# Minibinder design review: ribonuclease VapC

The target is ribonuclease VapC from Pseudomonadota.

Target sequence: MRVSADSPALPAPPSIVIDTNIALDLLVFEDPAWAPLAAVLAAGELRWVATEPMRGELARVLRYPLIARRMAQRALELPAVLADFDARARLVEGVPKRAPYVCSDPDDQMFVDLAVAHRARLLSKDKAVLSMRKRLGTLGVAVQAAFEPLP

Starting binder: MLTPEEAREIMRALLRAMMRTKDAERILRLYALYERVYERYPGEATPEEDRRAYTRAYPVLRAADRRRR

Backbone model:
Amino acid sequence: MRVSADSPALPAPPSIVIDTNIALDLLVFEDPAWAPLAAVLAAGELRWVATEPMRGELARVLRYPLIARRMAQRALELPAVLADFDARARLVEGVPKRAPYVCSDPDDQMFVDLAVAHRARLLSKDKAVLSMRKRLGTLGVAVQAAFEPLP
Amino acid sequence: MLTPEEAREIMRALLRAMMRTKDAERILRLYALYERVYERYPGEATPEEDRRAYTRAYPVLRAADRRRR
Repeated sequence: MRVSADSPALPAPPSIVIDTNIALDLLVFEDPAWAPLAAVLAAGELRWVATEPMRGELARVLRYPLIARRMAQRALELPAVLADFDARARLVEGVPKRAPYVCSDPDDQMFVDLAVAHRARLLSKDKAVLSMRKRLGTLGVAVQAAFEPLP
Repeated sequence: MLTPEEAREIMRALLRAMMRTKDAERILRLYALYERVYERYPGEATPEEDRRAYTRAYPVLRAADRRRR
């Protein structure tokens, strides 16, 4: 269905930022723990936002031997995984402004920055990110290690 | 050649050792051994056990990759 320019705009779905480890769980491992998340993303009920550097990190980690082995076991090729990422995530323009709080894991700063800029949920299993839950909450960012549906 | 039961026990022992240590190099060595057994006997690790092993090793690999860059 297409909404014409003359219709009232529908509210945009809430945004979610997903760290690389969970992206691998979704795209490579198909971990059943994330099936509800996959369903709401497919239904357009949440908007997975990402940046080009995040896509670049995914591309790099897909070549790690432990990841490549799991991909081979599932007959997945790197370009196909990236195409799946591109189909499910929305790459936003530019790199967001640095958030006021620094993540102790420098590889995760870009996810924190994007989540703050978009007031998005942030899914991460990294303890460095999880320890920031209260601080990020003051900026409108809900940090979660598991997907929690809205009430 | 290992029996399936031996492979299962070895992978579980390697996983326990990976969880007990904080030494990054030891984690990577233990994971490399786990992977060698897993390749030959993939049905002998449950998906949950395999995910725990991967999850333990992944941050160490990521940090090592960052230093290489």

All structures and binding outcomes here are predictions from modeled complexes, not measurements.

## 1. L61V and D65V

With L61V and D65V, predicted affinity falls sharply. In the starting binder, L61 rests against target Y64 and L66, and D65 hydrogen-bonds to that tyrosine. The variant cannot be placed reliably, and neither substitution can be blamed alone. The starting design remains the current lead.

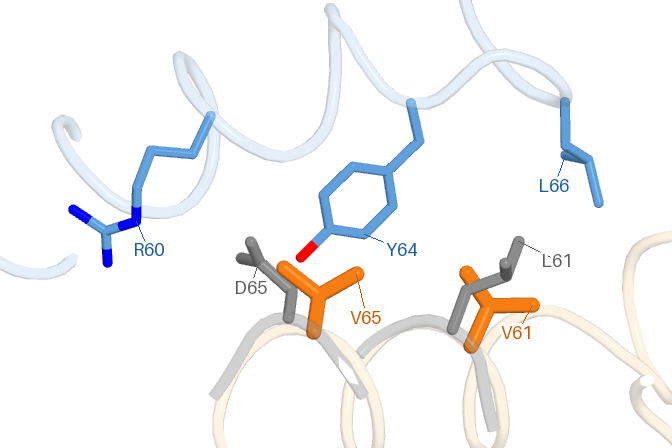
L61V and D65V near target R60, Y64 and L66, with old side chains gray, new ones orange and target residues blue. Throughout, dashed lines are the polar contacts of just the one model drawn; the discussion ignores those that don't recur across predictions.

## 2. L61D and R62N

L61D with R62N is predicted to weaken binding greatly. Binder R62 forms salt bridges with target E57, D107 and D108, which neutral asparagine cannot do, while L61D puts a charge at a hydrophobic contact. Either could be costly, but no dependable model of the complex emerges.

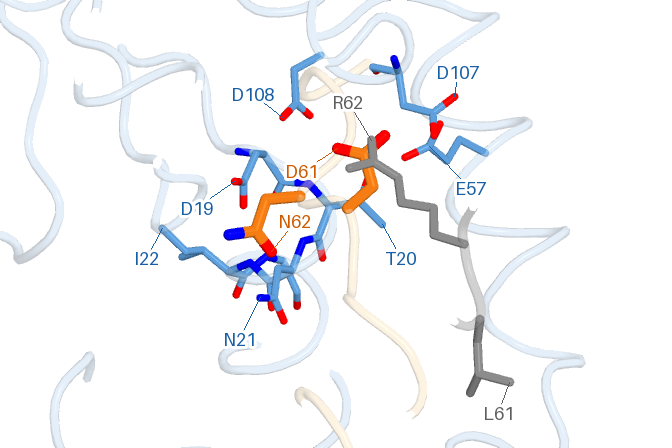
L61D and R62N, overlaid on the earlier pose, near target N21, E57, D107 and D108.

## 3. Y31R and D65L

The variant carrying Y31R and D65L is predicted to bind far more weakly. It gives up the binder ring that lies against target L66 and the carboxylate that hydrogen-bonds to target Y64. Its binding mode is uncertain, so these losses are only plausible causes.

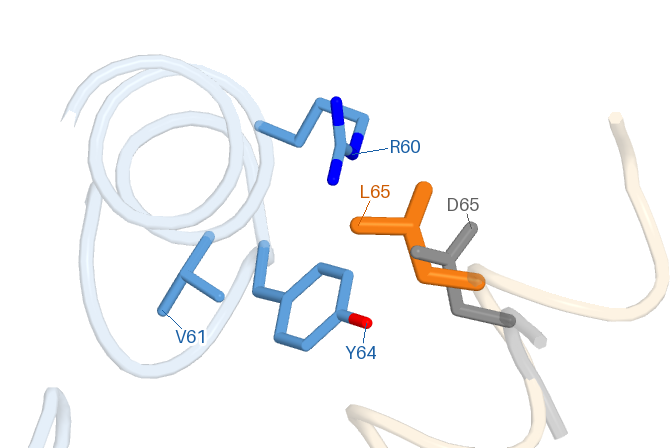
D65L beside target R60, V61 and Y64.

## 4. Y58A and R66D

Together, Y58A and R66D are expected to hurt affinity badly. Alanine removes most of a side chain that meets target N21, L24, V61 and Y64. Aspartate reverses a charge paired with target D105 and D107. Lost packing and repulsion could both contribute, though the variant has no trustworthy pose.

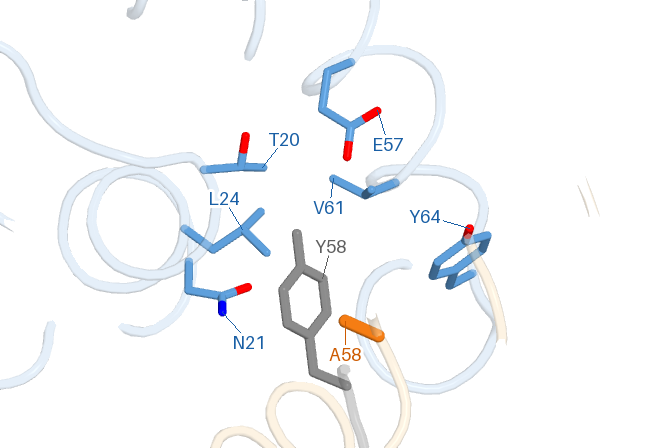
Y58A among target N21, L24, V61 and Y64.

## 5. E39Q

E39Q leaves predicted affinity essentially unchanged. Binder E39, on helix 2, only grazes target R69, and glutamine finds no lasting partner. A salt bridge between binder D50 and target R70 also disappears at no evident cost.

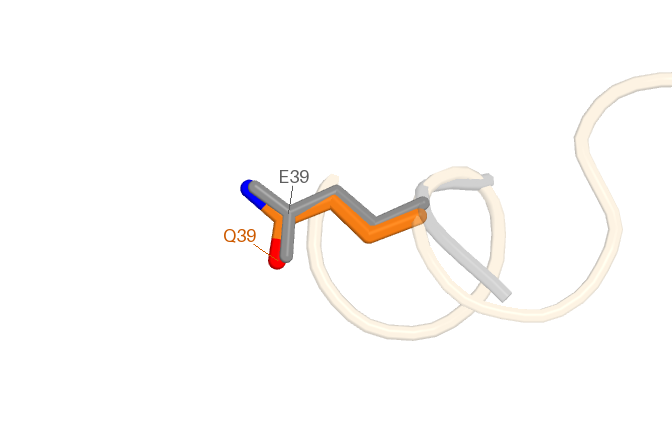
E39Q, with the old binder overlaid on the new pose and no target residue near enough to draw.

## 6. R66M

R66M is predicted to bind about as tightly as the current lead. Methionine still touches target D107 but forfeits the salt bridges to target D105 and D107. A positive charge at this point on binder helix 3 therefore appears dispensable.

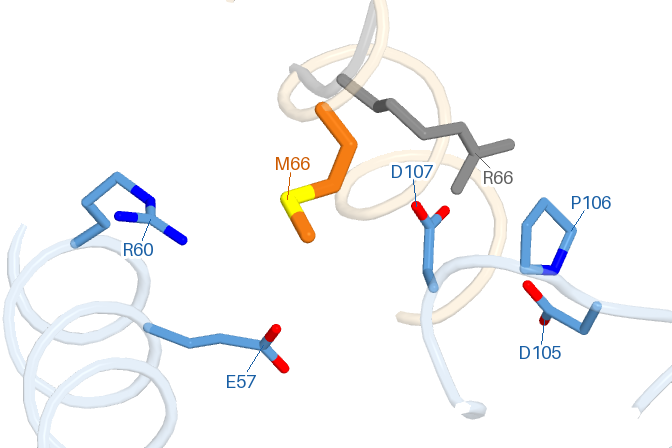
R66M near target D105, P106 and D107.

## 7. Y34R

Predicted affinity holds steady with Y34R. Binder Y34 has no consistent target contact, and arginine sits near the like-charged target R69. Binder D50 switches its salt bridge from target R70 to R69, and new packing elsewhere may offset any repulsion. The starting design is still the current lead.

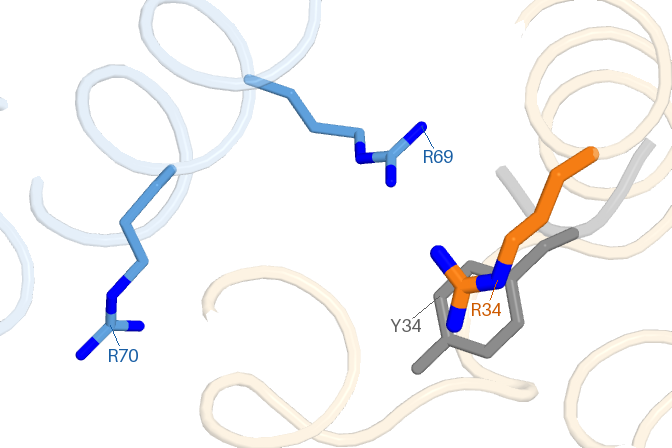
Y34R beside target R69 and R70.

## 8. T55S

T55S is expected to enhance affinity, and it joins the current lead. Threonine on binder helix 3 just brushes target K125, and serine makes no persistent target contact. The contacts do not explain the gain.

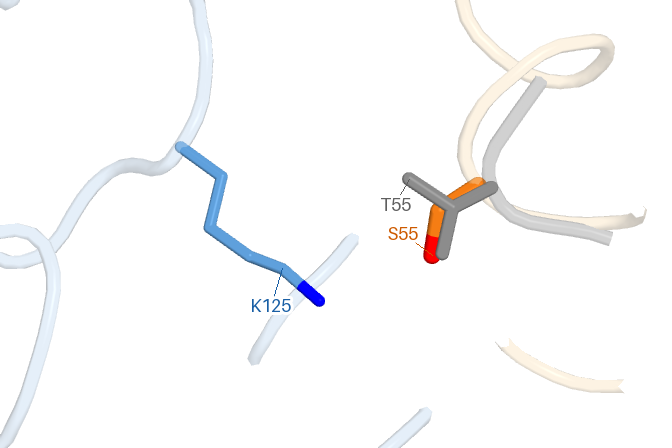
T55S near target K125.

## 9. R62K

Predicted affinity falls with R62K. In the current lead, arginine pairs with target E57, D105 and D108 and hydrogen-bonds to the backbone of target D107. Lysine keeps the D105 and D108 bridges and adds target D126, but loses E57 and the backbone bond. Charge alone seems insufficient, perhaps because arginine's broad guanidinium group can donate hydrogen bonds over a wider span.

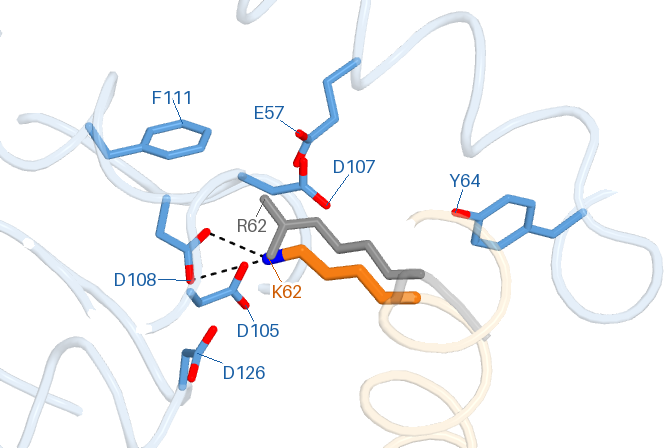
R62K among target E57, D105, D107, D108 and D126.

## 10. Y58L and L61M

Combining Y58L and L61M is predicted to strengthen binding greatly, and both are carried forward. Binder L58 retains target V61 and Y64 while trading N21 and L24 for I67. Binder M61 stays against target L66. Binder R62 also rearranges its contacts, and binder Y31 gains a hydrogen bond to target R70. Nonaromatic side chains may fit this hydrophobic patch better, but the trial does not separate their contributions.

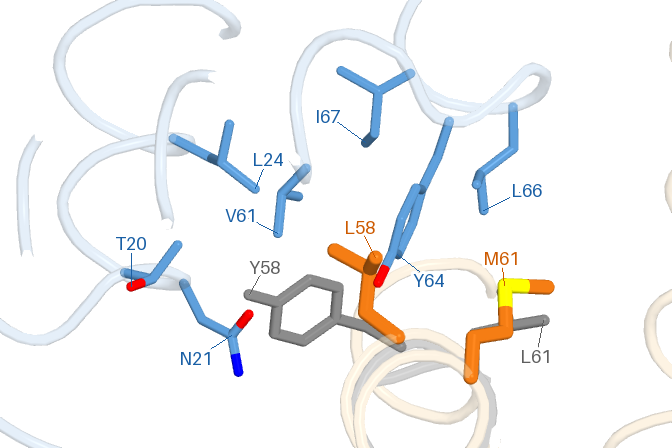
Y58L and L61M near target L24, V61, Y64, L66 and I67.

## 11. Y54R

With Y54R, predicted affinity rises, and the variant becomes the current lead. Tyrosine lies against target F29 and R70. Arginine preserves the F29 contact and adds salt bridges to target D25 and D31, so its long stem and charged tip seem to suit this mixed surface. The gain comes despite the nearby positive charge of target R70 and the loss of binder E35's bridge to target R69.

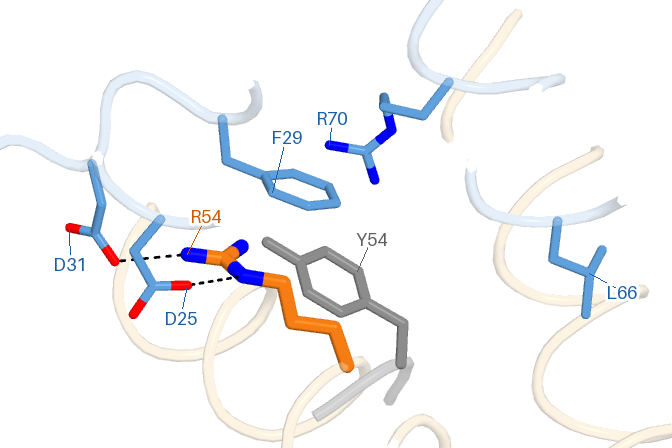
Y54R among target D25, F29, D31 and R70.

## 12. Y34R

Repeated on the current lead, Y34R makes no appreciable difference to predicted binding. Tyrosine only skims target R70, and arginine finds no stable partner. In both backgrounds, this binder position looks peripheral.

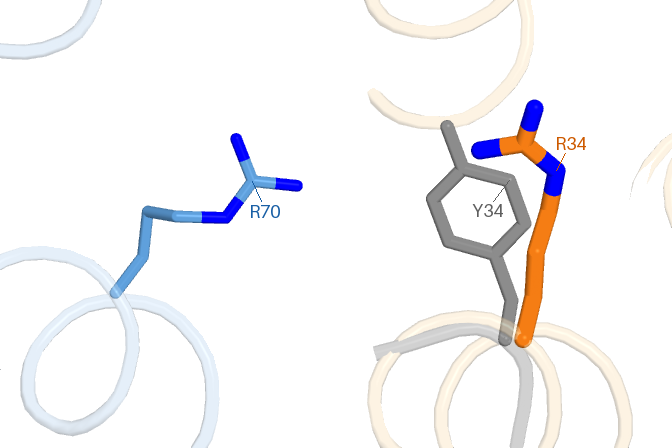
Y34R near target R70.

## 13. L58M

L58M is expected to neither help nor hurt affinity. In the current lead, leucine contacts target N21, L24, Y64 and I67, and methionine keeps all but N21. Either side chain appears to cover the hydrophobic patch adequately, and leucine stays.

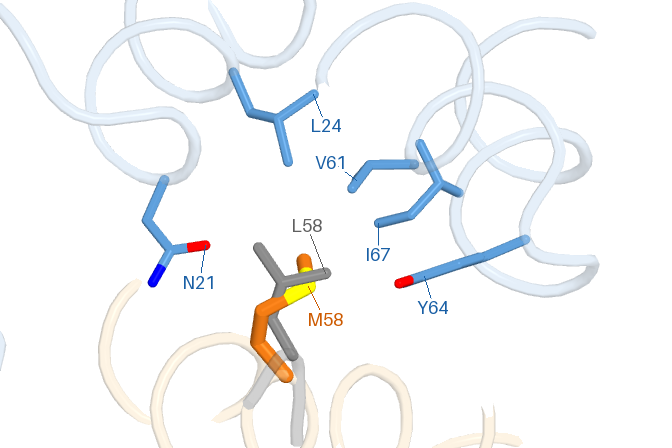
L58M among target N21, L24, Y64 and I67.

## 14. M61W

M61W is expected to reduce affinity. Tryptophan keeps methionine's contacts with target Y64 and L66 and reaches target P65. Elsewhere, binder A32, Y38 and L58 lose their packing against target L66, Q73 and L24, respectively. The large indole may shift how the neighboring side chains seat.

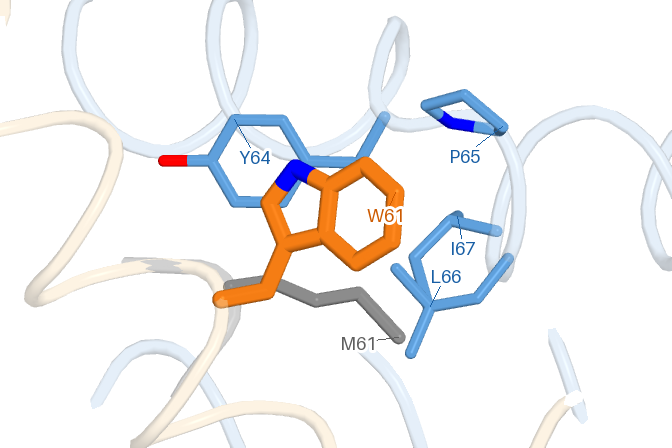
M61W beside target Y64, P65 and L66.

## 15. A32L

Predicted affinity stays level with A32L. Both alanine and leucine touch target L66, so extra hydrophobic bulk on binder helix 2 finds no new partner. Binder R66 loses its bridge to target D105 with no apparent penalty.

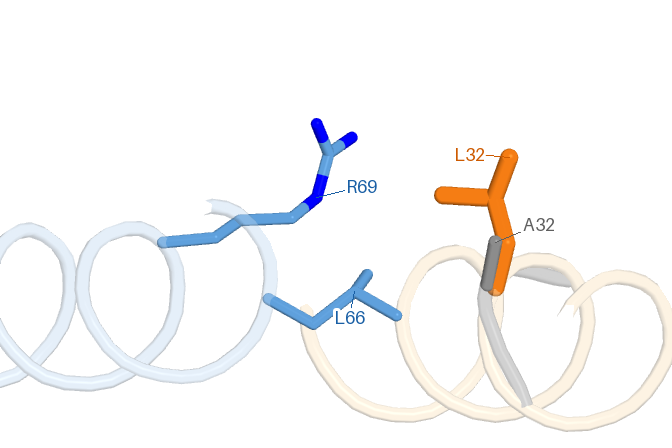
A32L near target L66 and R69.

## 16. M61Y

The M61Y variant is predicted to bind about as well as the current lead, which keeps methionine. Like tryptophan, tyrosine adds target P65 to the Y64 and L66 contacts, and it costs binder A32 and L58 some packing. Its smaller ring may be easier to accommodate, though the contacts do not clearly distinguish the two outcomes.

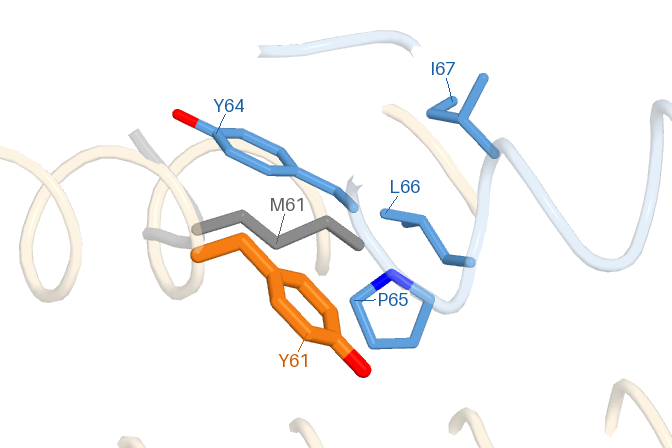
M61Y beside target Y64, P65 and L66.

## 17. A32E

A32E has little effect on predicted affinity. Glutamate meets target L66 as alanine does, and other contacts are unaltered. Tolerance of both leucine and glutamate suggests that this binder position is partly open to solvent.

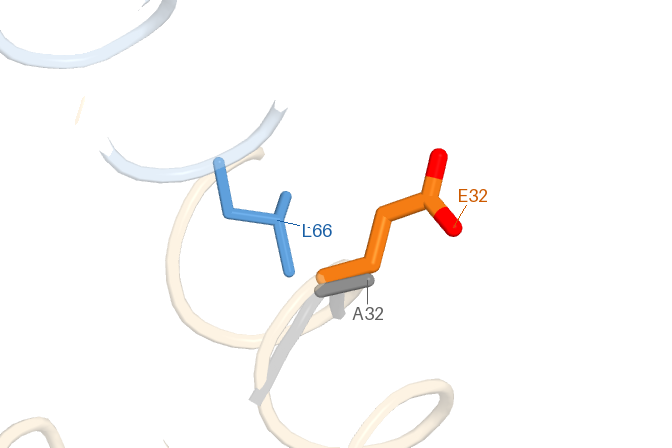
A32E next to target L66.

## 18. R51F

R51F is predicted to weaken binding severely. Arginine forms a salt bridge with target D31, whereas phenylalanine lies against target D25 and K125, offering a nonpolar ring to charged neighbors. Binder R62 also loses its hydrogen bond to target N21, and binder R66 loses contacts at target D105 and D107. The missing charge pair probably matters, although the disturbance extends along helix 3.

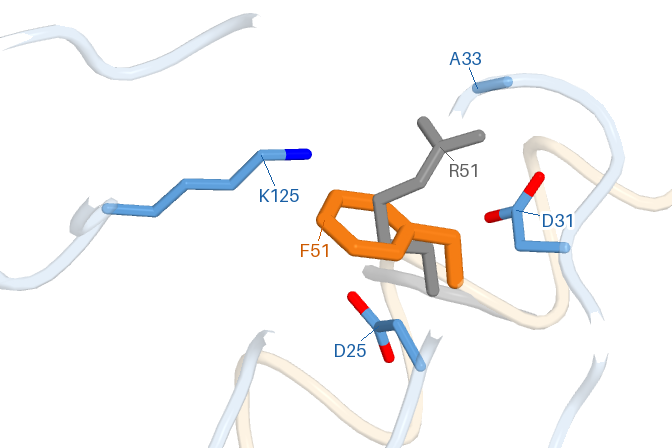
R51F near target D25, D31 and K125.

## The final design and what the target favors

The best design carries Y54R, T55S, Y58L and L61M. It has a confidently modeled interface and is predicted to bind far more tightly than the starting binder.

Final binder: MLTPEEAREIMRALLRAMMRTKDAERILRLYALYERVYERYPGEATPEEDRRARSRALPVMRAADRRRR

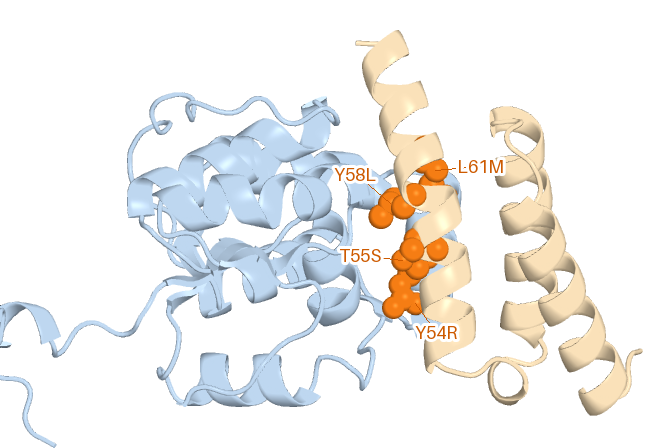
The final complex, with the target pale blue, the binder pale orange and side chains that differ from the start as orange spheres.

The predictions favor a binder helix 3 with a hydrophobic center flanked by arginines. On one side, binder R51 and R54 pair with target D31, and R54 also reaches target D25 and F29. On the other, binder R62 engages target N21, E57 and D107. Phenylalanine at binder position 51 and even lysine at 62 are best avoided.

Between them, target L24, Y64, L66 and I67 appear to prefer medium-sized hydrophobic partners: leucine or methionine at binder position 58, together with methionine at 61. Tyrosine is tolerated at 61, but tryptophan lowers predicted affinity. Serine is favored over threonine at 55, for no visible reason.

Binder Y31 and D65, which meet target L66 and Y64, respectively, are prudent to keep, although neither is tested alone. The same caveat applies to avoiding alanine at binder position 58, valine or aspartate at 61, and aspartate at 66. Binder positions 32, 34 and 39 accept the substitutions tried, as 66 accepts methionine, without any predicted gain in affinity.